# Mutations in a minibinder against YciE

The binder covered a helical face of the ferritin-like metal-binding protein YciE, where tyrosines and aliphatic side chains lay among charged and polar groups.

Target sequence: MGNSHKHADDIVYNLVSIQYHALKGGQVYEQYKKDAAEHDDVRQFIDQIQREDIDRAARALELVRSLTGSAAGG

Starting minibinder, 93 residues: MDLLERAAIRAADELSEEELERLFERALSFARKHPRVFERLARDFPSPEFKRAMRRRNPRRYRRARREGFTDRAADGIVYFMYKLALAERLRR

Folding the sequences together gives this model.
Amino acid sequence: MGNSHKHADDIVYNLVSIQYHALKGGQVYEQYKKDAAEHDDVRQFIDQIQREDIDRAARALELVRSLTGSAAGG
Amino acid sequence: MDLLERAAIRAADELSEEELERLFERALSFARKHPRVFERLARDFPSPEFKRAMRRRNPRRYRRARREGFTDRAADGIVYFMYKLALAERLRR
């Protein structure tokens, strides 16, 4: 019972943490793209990673929304 | 404030007051069962500037959380979680 309650707290925290780090880390990619201004292949790769991080963050937050909506059943 | 925090504010501003209130109620409902997670969220993720913005933008929600007996840190966490839910709405297509 106590462990089950703590697991729900941890799961939500961990998902917010995943979202936070995915988007926070993306702040460096603008500088990385500037450094790669004359290297289209590198810039395109960084653009793709940036899009993937945004998608990962969105999926993590949707899981948070789902878990807290379902858990609120009362 | 960084890009993530500005995006969360914009996401909340794009919702109607009714929609935003539903997200707050969801955060509050979860906090009644799991108050420590919201203290942890408030401790670890929002910047001091974002906490100030949350408090200025949401005086009634903070009063509501305090009336229910939540600590100031938990109230910060509840409102922060409301902003995460708003961001989820915007990032989800």

One stretch of the target supplied the acidic D9 and D10, followed by V12, Y13, V16, Y20, L23 and K24. A later stretch added A58, L61, V64, R65 and T68. All structures were modeled, so every effect on binding should be read as a prediction rather than a measurement.

Each candidate was made from the best design so far and compared with it, beginning with the starting sequence. Mutations always refer to the binder.

## 1. D44L

D44, in binder helix 3, lay against target Y13 and hydrogen-bonded to it. With leucine there, predicted affinity fell. The complex could not be modeled reliably, but leucine's inability to form that hydrogen bond offered a plausible explanation.

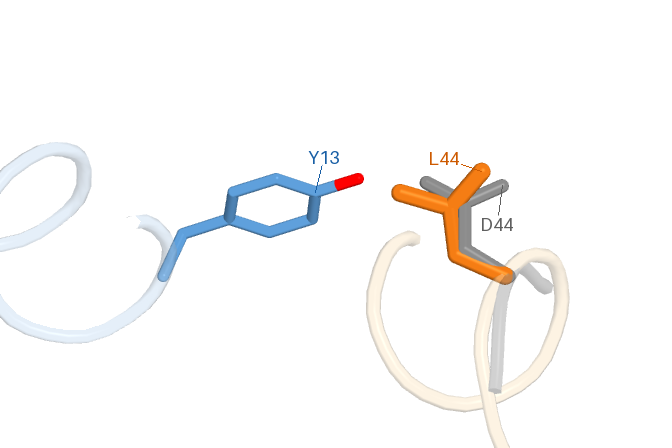
D44L laid onto the earlier design's pose near target Y13, with the old side chain gray, the new one orange and the target blue. Throughout, dashed lines are the polar contacts of just the one model drawn; some don't hold up in repeat predictions, and the text doesn't count them.

## 2. F45W

From a binder loop, F45 rested on target Y13, V16, S17 and Y20. The tryptophan candidate was a poorer predicted binder. Its placement was uncertain, though the larger ring may have been too bulky for the space phenylalanine occupied.

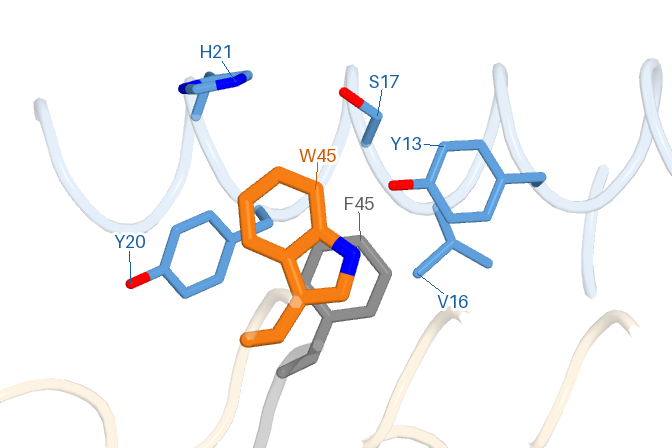
F45W beside target Y13, V16, S17, Y20 and H21.

## 3. R40K

R40, in helix 3, formed a salt bridge with target D10 and leaned on Y13. Lysine was predicted to be neutral and was not kept. It still touched Y13 but lost the salt bridge, suggesting that this charge pair contributed little.

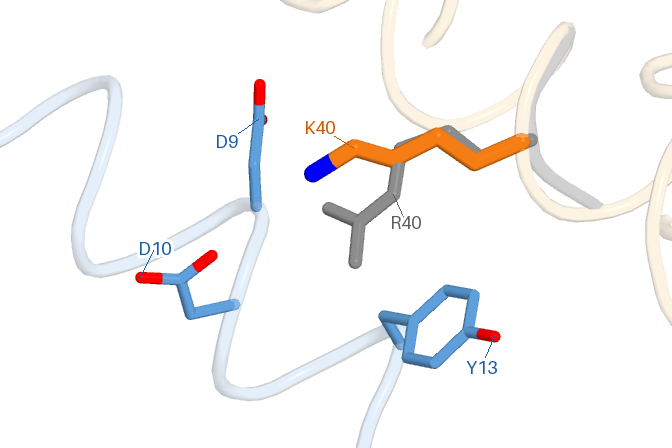
R40K with target D9, D10 and Y13.

## 4. K33R

K33, in helix 2, only grazed target H5, A71 and A72. Arginine left predicted affinity about the same and was set aside. No dependable pose emerged, but a charge-preserving swap at the rim plausibly had little to disturb.

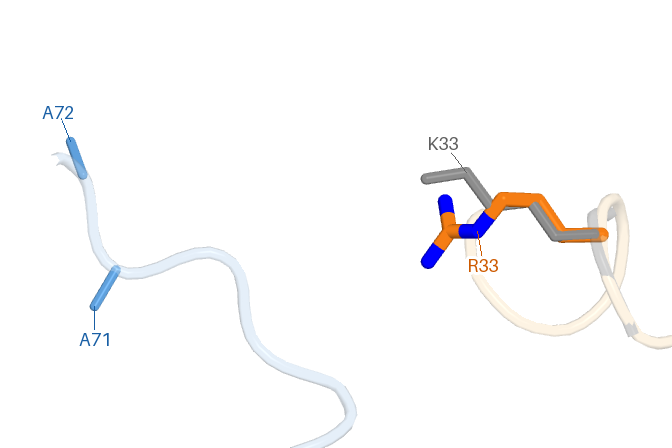
K33R near target A71 and A72.

## 5. K84M

K84, in helix 6, hydrogen-bonded to target Q19 and lay against Q19 and L61. The methionine candidate was equivalent by the score and was not adopted.

M84 only brushed those residues. Elsewhere, binder R92 gained a salt bridge with target E62, while binder V37 lost contact with target Y13. Gains and losses may have offset each other.

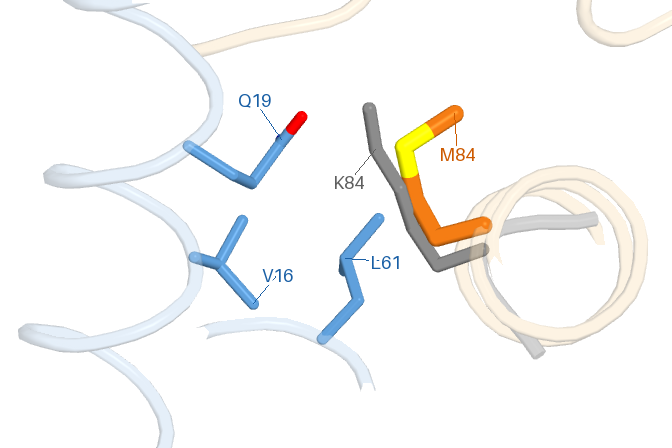
K84M among target V16, Q19 and L61.

## 6. F30D/L91M

F30, in helix 2, contacted target V12 and T68, while L91, in helix 6, touched target A58. Together the mutations were predicted to be deleterious. The binding geometry was unresolved. A carboxylate on a largely nonpolar patch seemed a likely cost, but the two effects could not be separated.

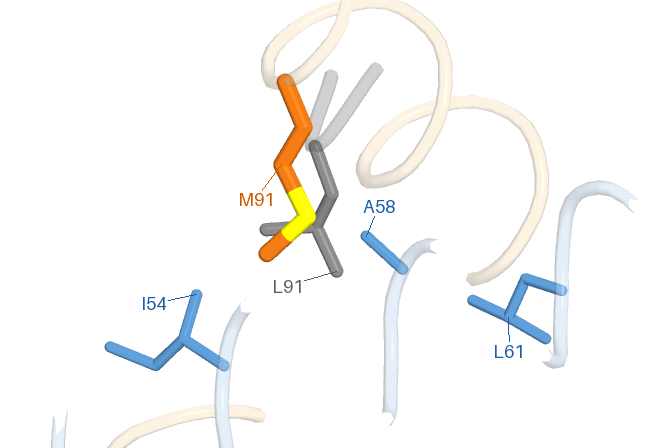
L91M with target I54, A58 and L61.

## 7. L87W

L87, in helix 6, sat against target L61. Tryptophan made neither a better nor a poorer predicted binder, so leucine stayed. Without a trustworthy pose, it was unclear how the extra bulk was accommodated.

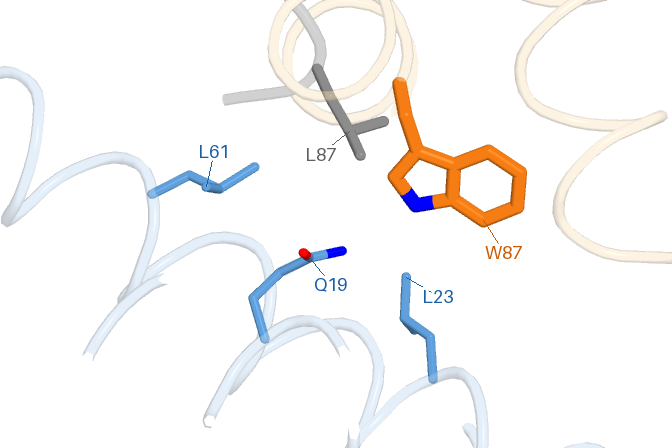
L87W near target Q19, L23 and L61.

## 8. H34L

H34, in the loop between helices 2 and 3, touched target H5 and D9 and hydrogen-bonded to D9. Leucine was expected to reduce affinity. Its contacts could not be assigned reliably. As at position 44, the loss of a hydrogen-bonding side chain may have been responsible.

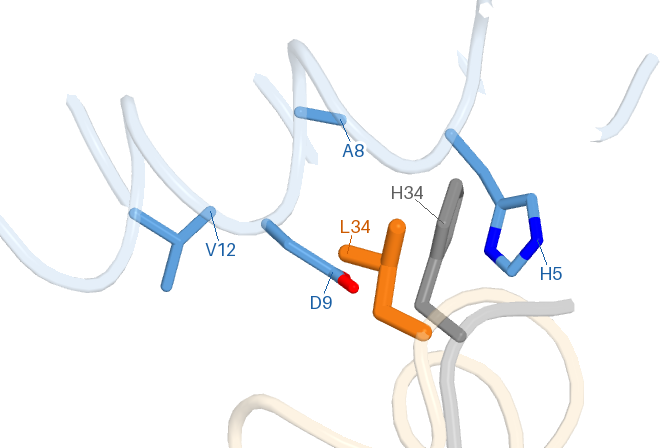
H34L beside target H5, A8, D9 and V12.

## 9. F30S

This mutation removed the F30 ring from target V12 and T68 with no accompanying change. Predicted affinity fell. The model gave no firm placement, but serine was probably too small and polar to replace the nonpolar packing.

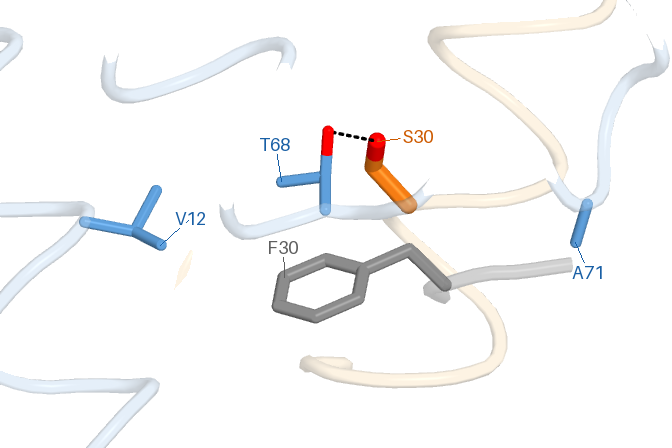
F30S with target V12, T68 and A71.

## 10. L85F

L85, in helix 6, lay along target R65. Phenylalanine was predicted to be neutral, and the starting sequence remained the best design so far. The pose was too uncertain to explain the result.

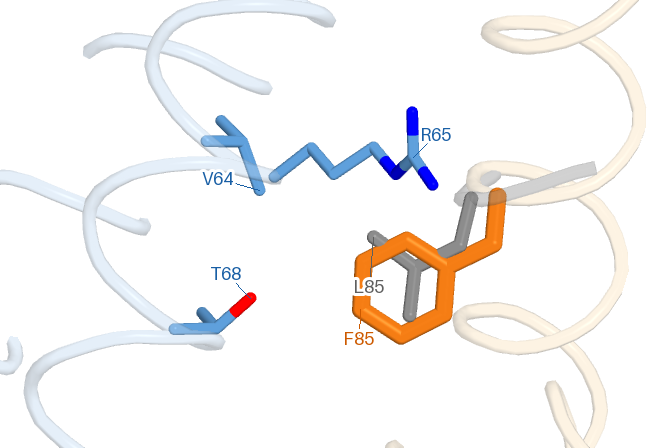
L85F near target V64, R65 and T68.

## 11. Y80F/A88L

Both positions belonged to helix 6, where Y80 skimmed target V16 and A88 touched target L61. The candidate was a far better predicted binder and became the best design so far.

The binder shifted on the target, with F80 meeting target Y20 and L88 reaching target L23, A57 and A58. Binder L4 gained contact with target Y20 and K24. Binder F30 left target V12 and picked up L61, while binder H34 lost its packing against target H5 and D9.

Removing a hydroxyl and enlarging a small side chain probably let helix 6 bury more nonpolar surface. Neither mutation was tried alone, so the credit belonged to the pair.

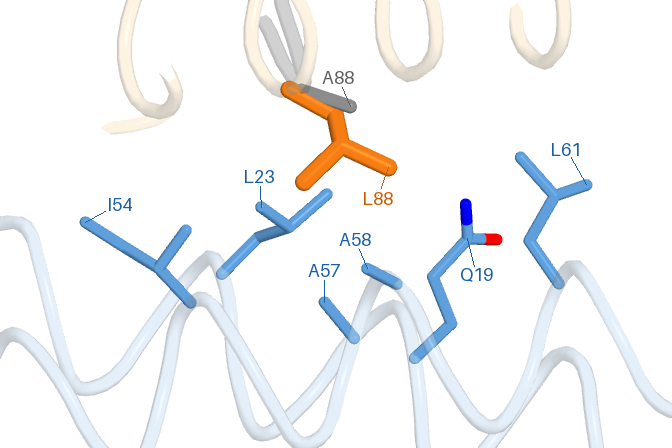
A88L, with the old binder laid onto the new pose, among target Q19, L23, I54, A57, A58 and L61.

## 12. R40H

In the shifted pose, R40 still paired with target D10 and touched Y13. Predicted affinity held steady with histidine, and arginine was retained. Like lysine, H40 kept the Y13 contact without the salt bridge, again implying that the bridge was dispensable.

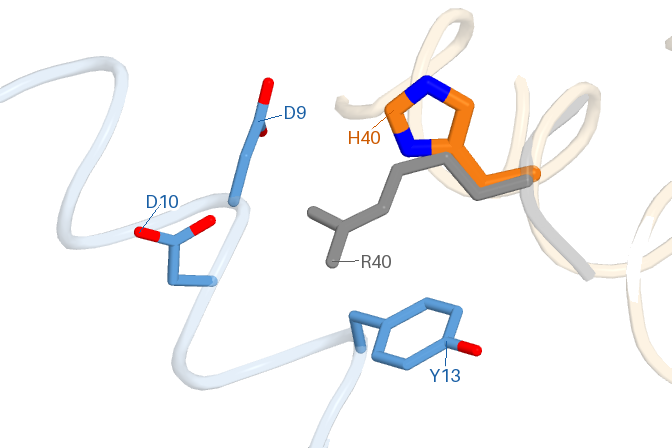
R40H beside target D9, D10 and Y13.

## 13. A7Q

A7, in helix 1, made only glancing contact with target Q27. The glutamine candidate was inferior by the score. Binder Q7 and L4 both settled against Q27, and binder K84 gained a hydrogen bond to target Q19. These added contacts did not explain the decline.

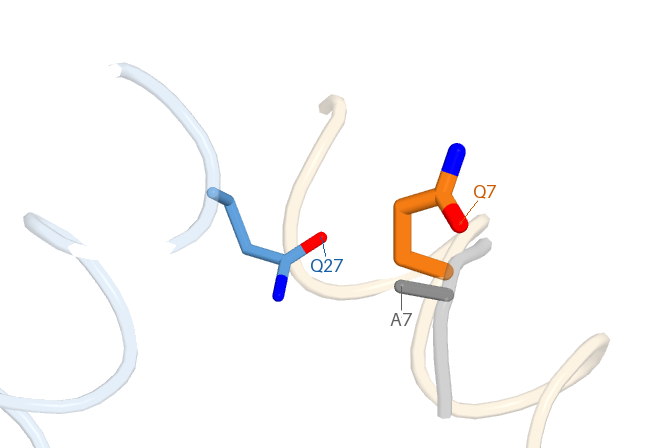
A7Q next to target Q27.

## 14. F30Y/F81V

F30 now lay against target L61, V64, R65 and T68, and F81, in helix 6, against target V16 and L61. The double mutation was expected to reduce affinity.

Y30 kept the old contacts except V64, while V81 made no lasting contact with the target. Binder L4 gained target Q27, and binder K84 hydrogen-bonded to target Q19. Lost nonpolar packing was a likely cause, though either mutation could have carried the cost.

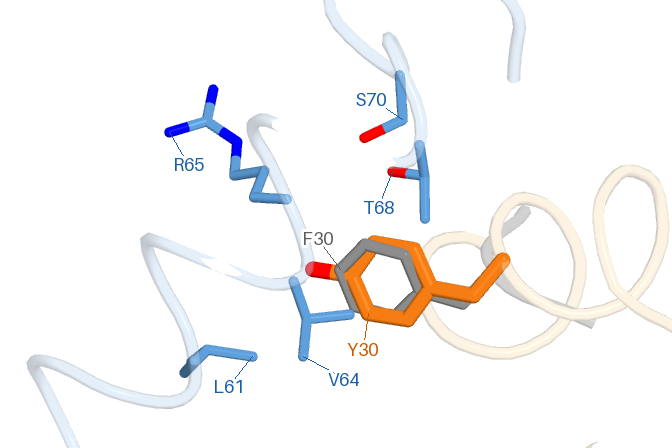
F30Y with target L61, V64, R65, T68 and S70.

## 15. R40S/F45N

R40 bridged to target D10 and touched Y13, while F45 covered target Y13, S17 and Y20. Predicted affinity fell sharply. No reliable complex was obtained. Short polar side chains at both sites probably stripped packing from the target's tyrosines, but each mutation's share was unknown.

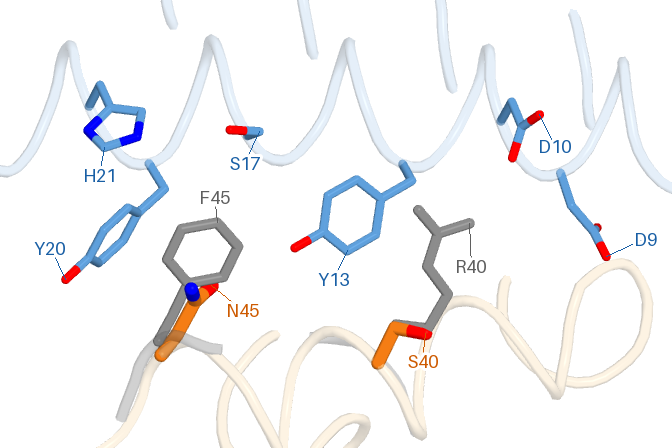
R40S/F45N near target D9, D10, Y13, S17, Y20 and H21.

## 16. F45L

Leucine replaced the F45 ring that spanned target Y13, S17 and Y20. The result was a poorer predicted binder.

L45 reached only Y20. Packing also changed elsewhere, with gains for binder L4 and D44, a loss for F81 and a change of partner for K84. Hydrophobicity alone was apparently insufficient without the breadth of the phenyl ring.

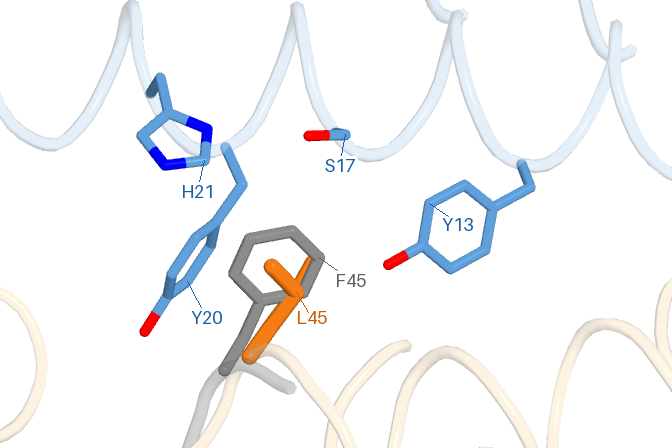
F45L beside target Y13, S17, Y20 and H21.

## 17. F30I

Isoleucine took the place of F30, which contacted target L61, V64, R65 and T68. This candidate was superior by the score, and F30I was carried forward with Y80F/A88L.

I30 touched just V64 and T68. Binder R26 gained packing against target R65, binder L4 reached target Q27, and binder K84 hydrogen-bonded to target Q19. The L4 and K84 contacts had also appeared in poorer candidates, so they were weak explanations. A compact hydrophobe may have seated helix 2 better while preserving packing that serine or aspartate could not supply.

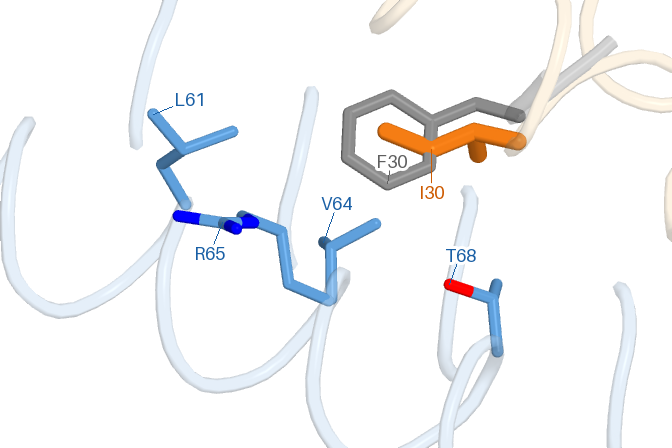
F30I among target L61, V64, R65 and T68.

## 18. K84L

K84 now hydrogen-bonded to target Q19 and rested on L23. With leucine, predicted affinity rose, and the candidate became the best design so far.

L84 gave up the hydrogen bond and nestled against target Y20 and L23. Binder L88 gained target L61 as binder F81 lost it, and binder L4 left target Q27. Leucine probably suited these nonpolar neighbors better than a charged lysine did. Methionine's earlier neutral result could have reflected its different shape or the different pose before Y80F/A88L.

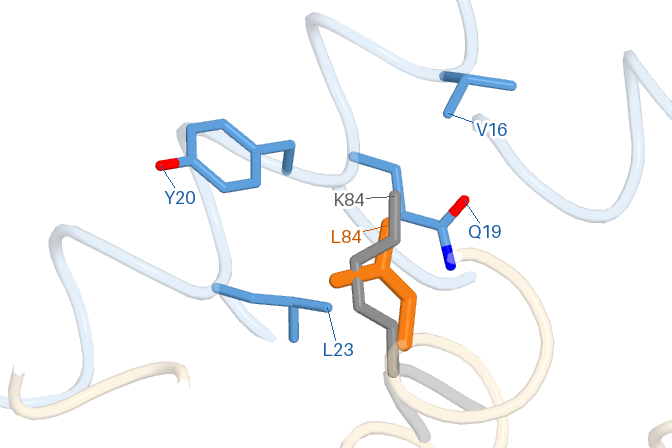
K84L with target V16, Q19, Y20 and L23.

## 19. D2E/F45E

D2, in the binder's N-terminal loop, formed a salt bridge with target K24, and F45 lay across target Y13, S17 and Y20. The pair was predicted to be deleterious.

E2 had no stable partner, and E45 touched only Y20. Binder L41 lost target Y13, although binder L4 and F81 regained target Q27 and L61, respectively. Loss of the ring fitted the other results at position 45, but the broken salt bridge may also have mattered.

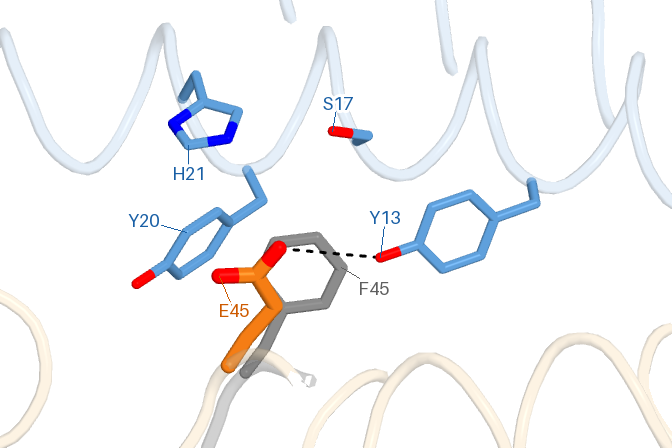
F45E near target Y13, S17, Y20 and H21.

## The final design and the target's preferences

The best design overall carried F30I/Y80F/K84L/A88L. It was a far better predicted binder than the start, and its interface was modeled with confidence.

Final sequence: MDLLERAAIRAADELSEEELERLFERALSIARKHPRVFERLARDFPSPEFKRAMRRRNPRRYRRARREGFTDRAADGIVFFMYLLALLERLRR

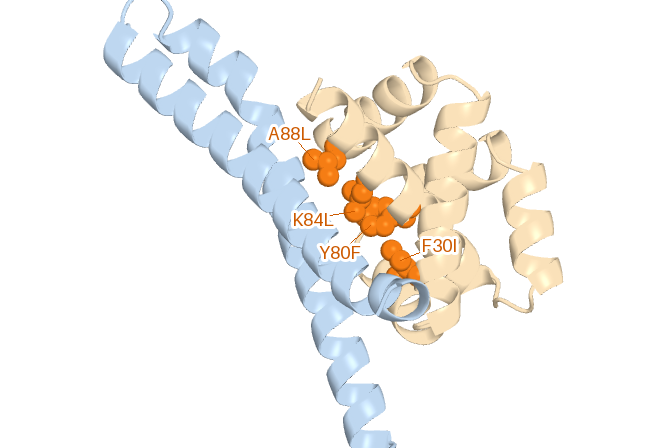
The whole final complex, with the target pale blue, the binder pale orange and the side chains that differ from the start as orange spheres.

The predictions favored a nonpolar face on binder helix 6. F80 and L84 met target Y20, L84 and L88 shared target L23, and L88 extended to target A57, A58 and L61, while F81 covered target V16. The largest predicted gain came from F80 and L88 together. Aromatic replacements at binder positions 85 and 87 added nothing to the starting design.

At binder position 30, the predictions favored a compact hydrophobe against target V64 and T68, with isoleucine ahead of phenylalanine and phenylalanine ahead of serine. At position 45, they favored phenylalanine across target Y13, S17 and Y20, since every candidate that replaced it fared worse.

Polar contacts differed in their apparent value. Binder H34 and D44, hydrogen-bonded to target D9 and Y13, were each preferred over leucine, whereas the salt bridge from binder R40 could be lost with little predicted effect when the Y13 contact remained. The predictions therefore argued against leucine at 34 or 44, glutamine at 7, small polar residues at 30, and any of the tested departures from phenylalanine at 45.